Client: What is the target, and where does the binder sit?

Consultant: It is a bacterial protein containing a cupin type-2 domain. The site spans its N-terminal stretch, a short helix with the following loop, and its C-terminal tail. The structures are computed, and every effect on binding is a model's judgment of the interface rather than a measurement.

Client: The target sequence is: MKITNKLPVKNSKVNIKEKLELFHDYWNPRIVGELNGQYVKLAKFKGEFIWHKHEHEDELFLVIDGEFDMEFPDKTITVKEGEFLIVSAGVEHRSVARKEVSVLVFEPQSTINTGEVKNERTKEELETI

The starting nanobody, numbered sequentially along its chain, is: QVQLVESGGGSVQPGESLRLSCQASGRTFDIYMMAWYRQAPGKQRELVARIFKGGTKEYGDSAWGRFTISRDNTRNTVYLQMTSLNVEDTAVYYCNGVPALDEPGSGPPQYWGRGTQVTVSS

This is the structural model for those sequences.
């Protein structure tokens, strides 16, 4: 039986490091908070994601531990621990992590991880932890 | 393996209190997070409260302000102190434990108790 969790009530703290101990798979974000129609998600990356874009959503990627490359068609930006990058709506990109990286993702609740691409990497329903 | 055994359930009247206990045995040093869930008839199992190894506590909407989770590391026991109980708190309460995993790429198995019944009625 799959566990169905609700988000913690607001006005309570969330410890990110403790949440990151609850999962160890890659490219499968977990919801740890919500505000103003957006989710706060945690994910771990390793390897290469797919090229995709989000027609209507901006995405913030904040590195908690480690580092990764955000690849664009014409450039690559390395995002290190304590740094974040916002990918604007409509911009094609993919994340590449040589080693495991832990990332906070902040984005609208409508955002699907593979954007307009549908394949085996697509996560339409995310676990709340 | 970890075994979880709940106790402290029973029948009470509205406004009364109960304290649930969950005792863990076996390889308990692997347990990173302990939680209480509940399931009323015809409803999905829902989070009541959880406590992480580092001491952070989280509460579901139904528990906020009325229930307190705590733990006793020397007894490998987690508690749920329930106050101001009402009829809507009638459910089977389940203890849940989540181990810390060292291997990336998979979700951890979870441990569940058999549950303890709490009934609140006039």
């Amino acid at each position: 039986m799959k566990i169905t969790n609700k988000l913690p009530v607001k006005n309570s703290k969330v410890n990110i490091k403790e949440k990151l101990e609850l999962f160890h798979d890659y490219w499968n974000p977990r919801i740890v908070g919500e505000l103003n129609g957006q989710y706060v998600k945690l994910a771990k990356f390793k390897g290469e994601f797919i090229w995709h874009k989000h027609e209507h959503e901006d995405e913030l990627f904040l590195v908690i531990d480690g580092e990764f490359d955000m690849e664009f068609p014409d450039k690559t930006i390395t995002v290190k621990e304590g740094e974040f990058l916002i990918v604007s709506a409509g911009v094609e990109h993919r994340s590449v992590a040589r080693k495991e990286v832990s990332v906070l993702v902040f984005e609208p609740q409508s955002t699907i991880n593979t954007g307009e691409v549908k394949n085996e990497r697509t996560k339409e329903e995310l676990e709340t932890i | 393996q970890v075994q979880l055994v709940e106790s402290g359930g029973g029948s009470v009247q509205p406004g009364e209190s109960l304290r649930l206990s969950c005792q863990a045995s076996g390889r308990t040093f692997d347990i990173y997070m302990m939680a209480w869930y509940r399931q009323a008839p015809g409803k999905q199992r829902e989070l009541v409260a959880r406590i992480f190894k580092g001491g952070t506590k989280e509460y579901g909407d139904s528990a906020w302000g009325r229930f307190t989770i705590s733990r006793d590391n020397t007894r490998n026991t987690v508690y749920l102190q329930m106050t101001s109980l009402n009829v809507e708190d009638t459910a089977v309460y389940y203890c849940n434990g989540v181990p810390a995993l060292d291997e990336p790429g998979s979700g951890p198995p979870q441990y569940w108790g058999r549950g303890t019944q709490v009934t609140v009625s006039s």

What about lysine in place of the binder's Gly55 and isoleucine in place of Pro108?

Consultant: Gly55 in CDR2 grazes the target's Glu18, and Pro108 in CDR3 grazes its Leu22. Predicted binding is weaker than for the start, our reference. No reliable pose emerges, and such faint contacts don't explain why.

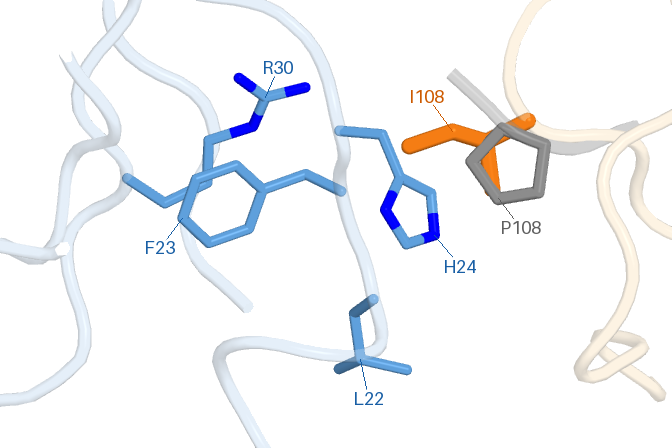
Isoleucine in place of Pro108, overlaid on the reference pose near target Leu22, Phe23 and His24, with the old side chain gray, the new orange and target residues blue. These views use one predicted model apiece and draw its polar contacts as dashes; some don't hold up in repeat predictions, and the text doesn't count them.

Client: Arginine in place of Gly55, with alanine in place of Gln110?

Consultant: Besides Gly55's light touch, Gln110 in CDR3 rests against the target's Ile3. This design underperforms in silico, with an uncertain pose. Alanine may forfeit that packing, or the turn may need glycine's flexibility.

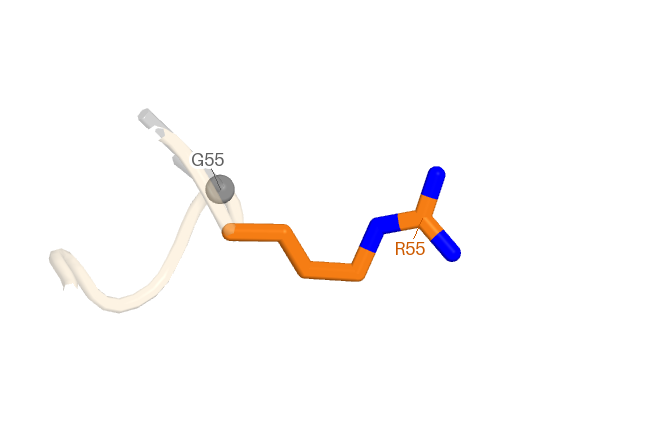
Arginine in place of Gly55, overlaid on the reference pose, with no target residue close enough to draw.

Client: Tyrosine in place of Leu101, again with alanine in place of Gln110?

Consultant: Leu101 in CDR3 lies against the target's His24 and hydrogen-bonds to it through its backbone, while Gln110 meets Ile3. The pair comes out behind in the prediction. Its placement is unresolved, so either swap could be responsible.

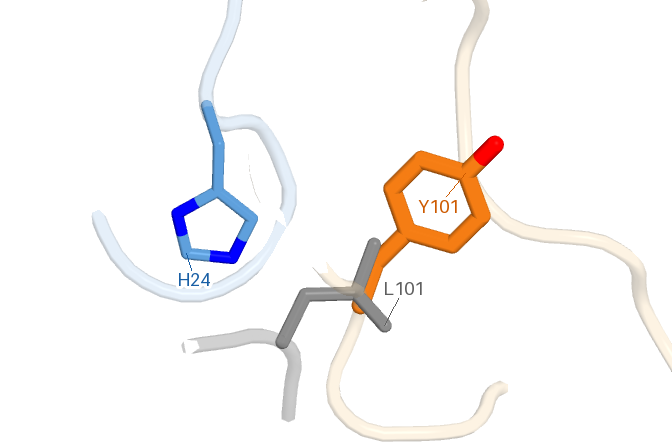
Tyrosine in place of Leu101, beside target His24.

Client: Glycine in place of Thr56 and alanine in place of Leu101?

Consultant: Thr56 in CDR2 hydrogen-bonds to the target's Glu18, and Leu101 holds His24. This is expected to be a weaker binder. It finds no dependable pose, perhaps because it sheds a hydroxyl and a packing surface together.

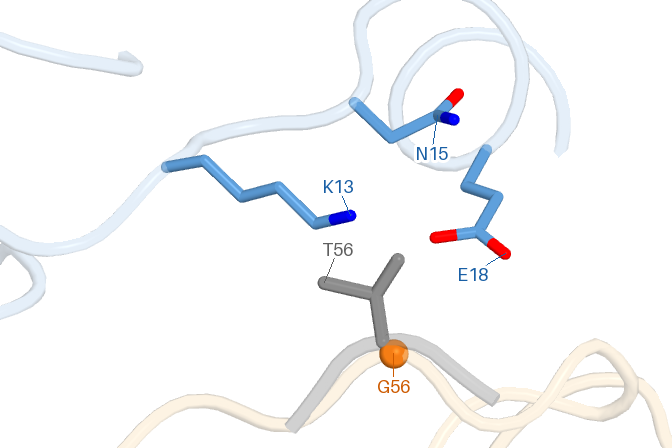
Glycine in place of Thr56, overlaid on the reference pose near target Lys13, Asn15 and Glu18.

Client: Glutamine in place of Tyr32 and alanine in place of Lys57?

Consultant: Tyr32 in CDR1 leans on the target's Glu18 and Glu21; Lys57 in CDR2 has no lasting contact. Predicted binding is stronger, making this the reference. Gln32 lies against Glu21 and Leu22, Ala57 stays free, and Gly55 gains a backbone hydrogen bond to Glu18. A slimmer side chain may let the helix settle closer, though the swaps aren't separated.

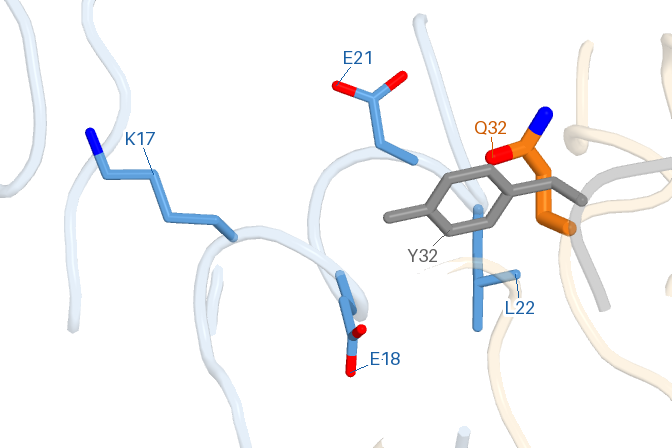
Glutamine in place of Tyr32, beside target Glu18, Glu21 and Leu22.

Client: Methionine in place of Glu58 and phenylalanine in place of Tyr59?

Consultant: In CDR2, Glu58 touches the target's Pro8 and forms a salt bridge with its Lys19; Tyr59 bonds backbone to backbone with its Val9. The design is far less likely to bind, by the model. No clear pose remains, plausibly because uncharged methionine cannot keep the bridge.

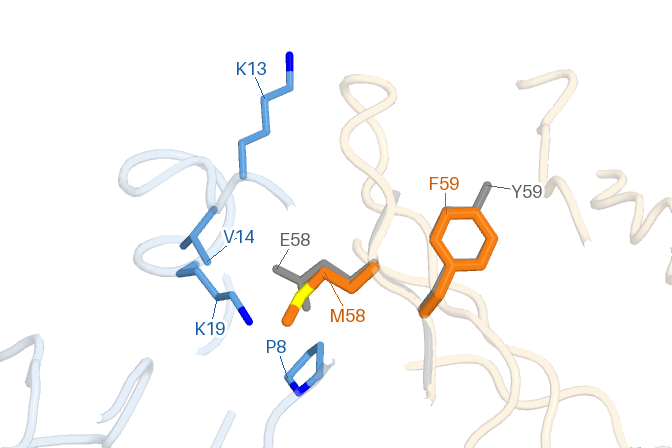
Methionine in place of Glu58 and phenylalanine in place of Tyr59, overlaid on the reference pose near target Pro8 and Lys19.

Client: Asparagine in place of Gly55 and aspartate in place of Glu58?

Consultant: Gly55's backbone bonds to the target's Glu18, and Glu58 pairs with Lys19. This falls far behind in the prediction, with no trustworthy pose. Aspartate keeps the charge but may be too short, or asparagine may disturb the turn.

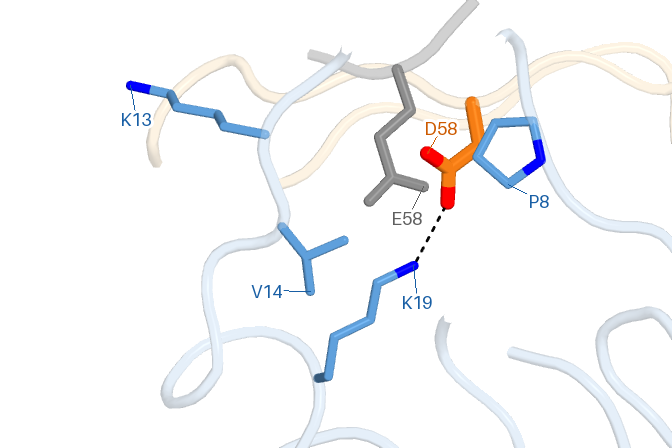
Aspartate in place of Glu58, near target Pro8 and Lys19.

Client: Glutamine in place of Arg50 and phenylalanine in place of Tyr59?

Consultant: Arg50 in CDR2 bonds to the backbone of the target's Ile129 but sits near its Lys19, another positive charge. Tyr59 bonds to Val9. This is expected to be a much stronger binder and becomes the reference. The pose shifts: Gln50 and framework Tyr37 hydrogen-bond to the target's Lys6, and Phe59's backbone to its Ser12, while Gly55's bond disappears. Relieved repulsion is a likely reason, though phenylalanine may contribute.

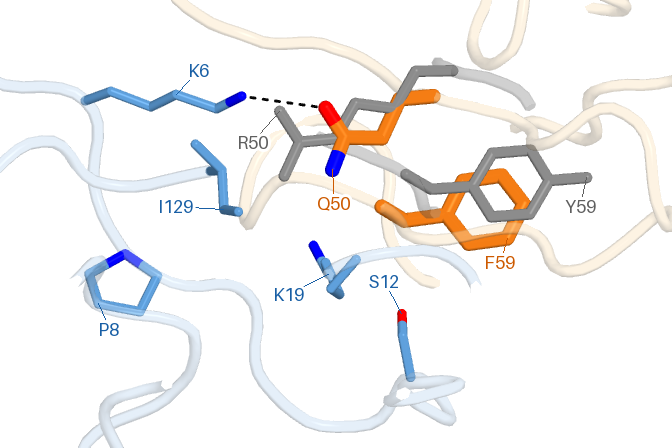
Glutamine in place of Arg50 and phenylalanine in place of Tyr59, with target Lys6, Ser12, Lys19 and Ile129.

Client: Asparagine in place of Pro104 and isoleucine in place of Pro108?

Consultant: Pro104 has no steady partner, and Pro108 just brushes the target's Leu22. Predicted binding is much weaker, and the pose is undetermined. Contacts offer little explanation, but prolines restrict the backbone and may hold CDR3 in shape.

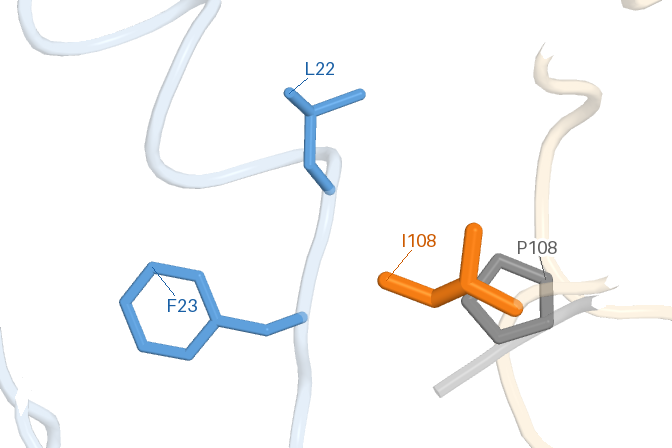
Isoleucine in place of Pro108, overlaid on the reference pose near target Leu22 and Phe23.

Client: Asparagine in place of Glu58 and tyrosine in place of Phe59?

Consultant: Glu58 now lies against the target's Val9 and Ser12 while bridging to Lys19; Phe59 bonds to Ser12. The design underperforms badly in silico, without a settled pose. Asparagine lacks both glutamate's charge and its reach, which probably matters.

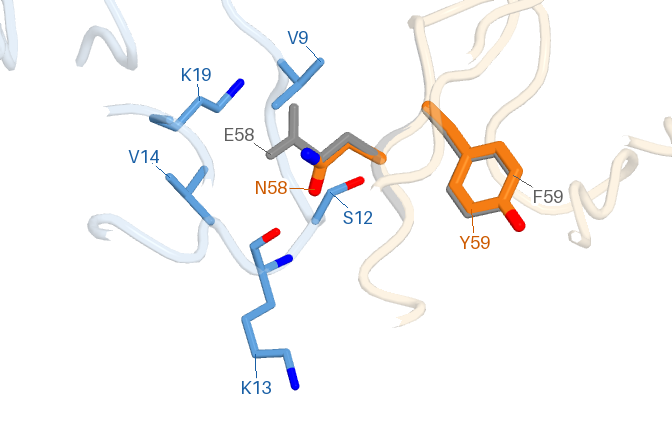
Asparagine in place of Glu58 and tyrosine in place of Phe59, overlaid on the reference pose near target Val9, Ser12 and Lys19.

Client: Leucine in place of Ala57 and proline in place of Glu58?

Consultant: Ala57 skims the target's Ser12 and Lys13, beside Glu58's salt bridge. By the model, this is much less likely to bind. It has no convincing placement; proline removes the charge and may distort the strand.

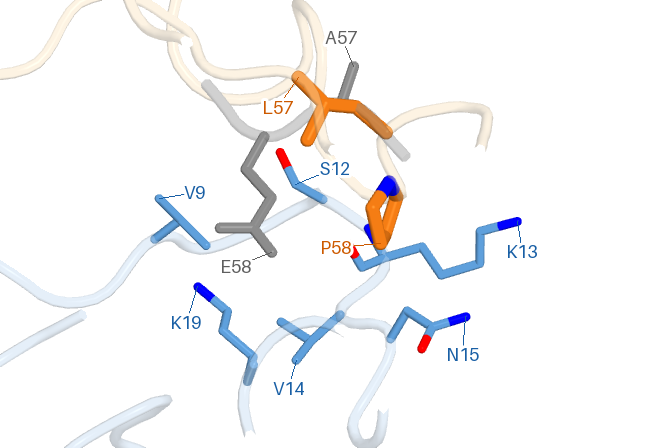
Leucine in place of Ala57 and proline in place of Glu58, overlaid on the reference pose near target Ser12, Lys13 and Lys19.

Client: Serine in place of Thr56 and tyrosine in place of Phe59?

Consultant: Thr56 nestles against the target's Lys13 and Asn15 and bonds to Glu18; Phe59 bonds to Ser12. The pair comes out behind in the prediction. Both hydrogen bonds survive, but Ser56 loses the packing. That suggests threonine's methyl group helps, although tyrosine could share the cost.

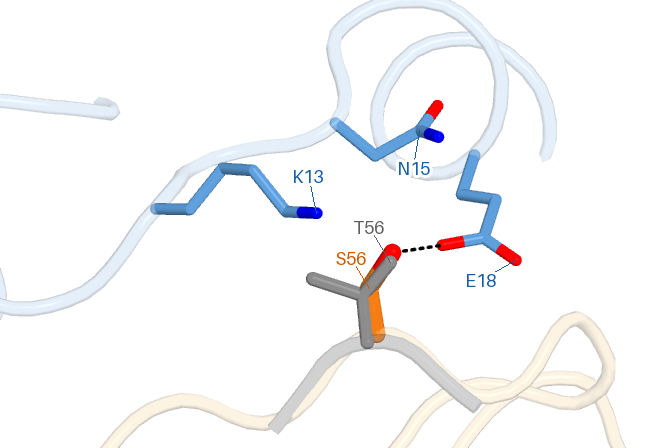
Serine in place of Thr56, beside target Lys13, Asn15 and Glu18.

Client: Histidine in place of Gly54 and tyrosine in place of Glu58?

Consultant: Gly54's backbone in CDR2 bonds to the target's Glu18, and Glu58 meets Val9, Ser12 and Lys19. This is expected to be a far weaker binder, and no firm pose appears. The salt bridge is again impossible, and either ring could crowd the interface.

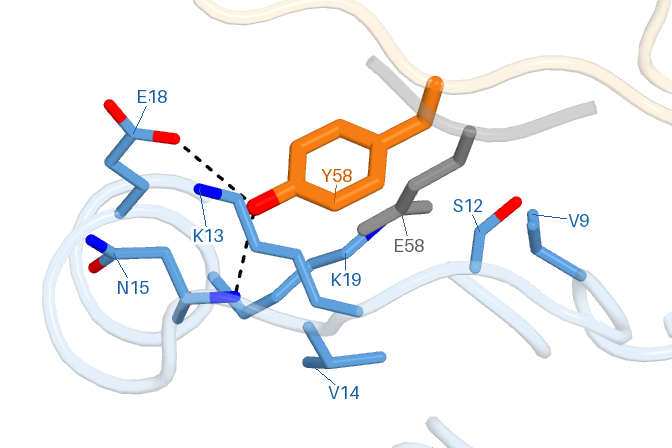
Tyrosine in place of Glu58, near target Val9, Ser12 and Lys19.

Client: Glutamate in place of Pro109 and tyrosine in place of Gln110?

Consultant: Pro109 makes no consistent contact, and Gln110 now only grazes the target's Glu127. This design outperforms in silico and becomes the reference. Glu109 stays unengaged, while Tyr110 lies against the target's Met1, Lys2 and Glu127, hydrogen-bonding to the last. Gly105 also regains a backbone bond with His24. A large ring with a hydroxyl seems suited to spanning the target's two ends, though Glu109 could help indirectly.

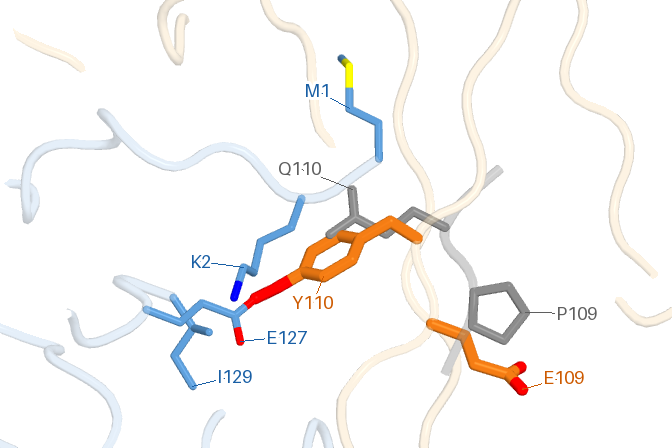
Glutamate in place of Pro109 and tyrosine in place of Gln110, with target Met1, Lys2 and Glu127.

Client: Histidine in place of Gln32 and serine in place of Leu101?

Consultant: Gln32 bonds to the backbone of the target's Glu18 and touches Glu21 and Leu22. Leu101 rests on His24, its backbone bonding to that residue and Glu21. Predicted binding is about unchanged, so the reference stays. His32 adds Glu18 packing and a Glu21 hydrogen bond, while Ser101 keeps only the His24 bond. Gains and losses may cancel.

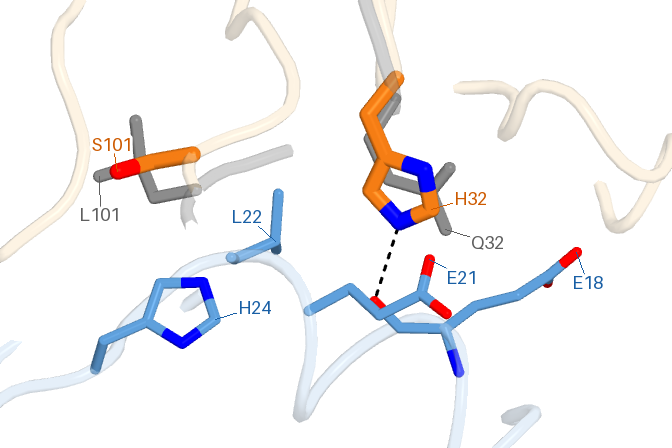
Histidine in place of Gln32 and serine in place of Leu101, with target Glu18, Glu21, Leu22 and His24.

Client: Lysine in place of Phe52 and glycine in place of Pro108?

Consultant: Phe52 in CDR2 covers the target's Glu18, Lys19 and Leu22, and Pro108 now sits against its Phe23. The design lands far behind in the prediction, with no credible pose. Lysine probably trades aromatic packing for repulsion from Lys19, and glycine may loosen CDR3.

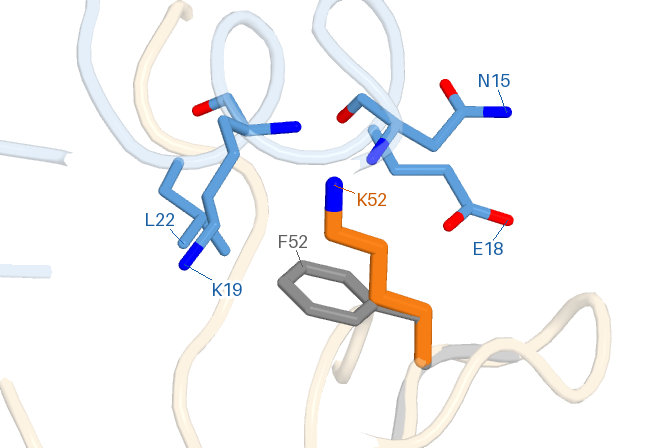
Lysine in place of Phe52, overlaid on the reference pose near target Glu18, Lys19 and Leu22.

Client: Which design is best overall?

Consultant: The one carrying Gln32, Gln50, Ala57, Phe59, Glu109 and Tyr110. It has a confidently modelled interface and is expected to be a much stronger binder than the start. Its sequence is: QVQLVESGGGSVQPGESLRLSCQASGRTFDIQMMAWYRQAPGKQRELVAQIFKGGTAEFGDSAWGRFTISRDNTRNTVYLQMTSLNVEDTAVYYCNGVPALDEPGSGPEYYWGRGTQVTVSS

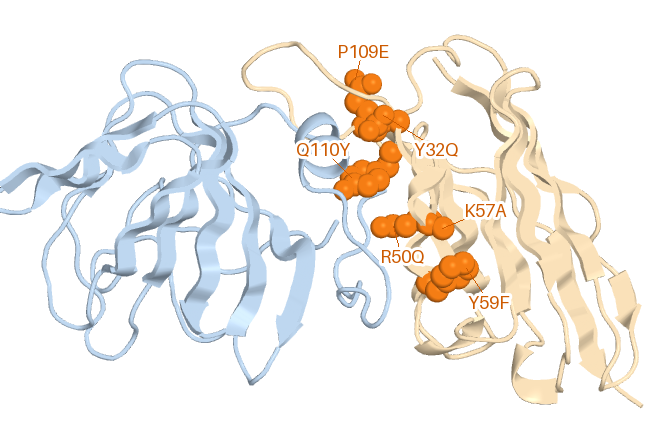
The final complex, target pale blue and binder pale orange, with side chains that differ from the start as orange spheres.

Client: What does this target want from a binder?

Consultant: The predictions favor nonpolar cover for the target's Leu22, supplied by the binder's Met33, Phe52 and Val98. They favor glutamate at binder position 58 facing the target's Lys19, with a neutral polar residue at 50 reaching its Lys6. Threonine suits 56, and glutamine or possibly histidine suits 32, both beside the target's Glu18. CDR3 offers backbone hydrogen bonds to the target's His24, while Tyr110 and framework Trp112 cover its N-terminus.

They disfavor replacing the binder's Glu58, putting positive charge near the target's Lys19, enlarging the binder's Gly54 or Gly55, and losing its Pro108. Since swaps come in pairs, each single-position preference remains an inference.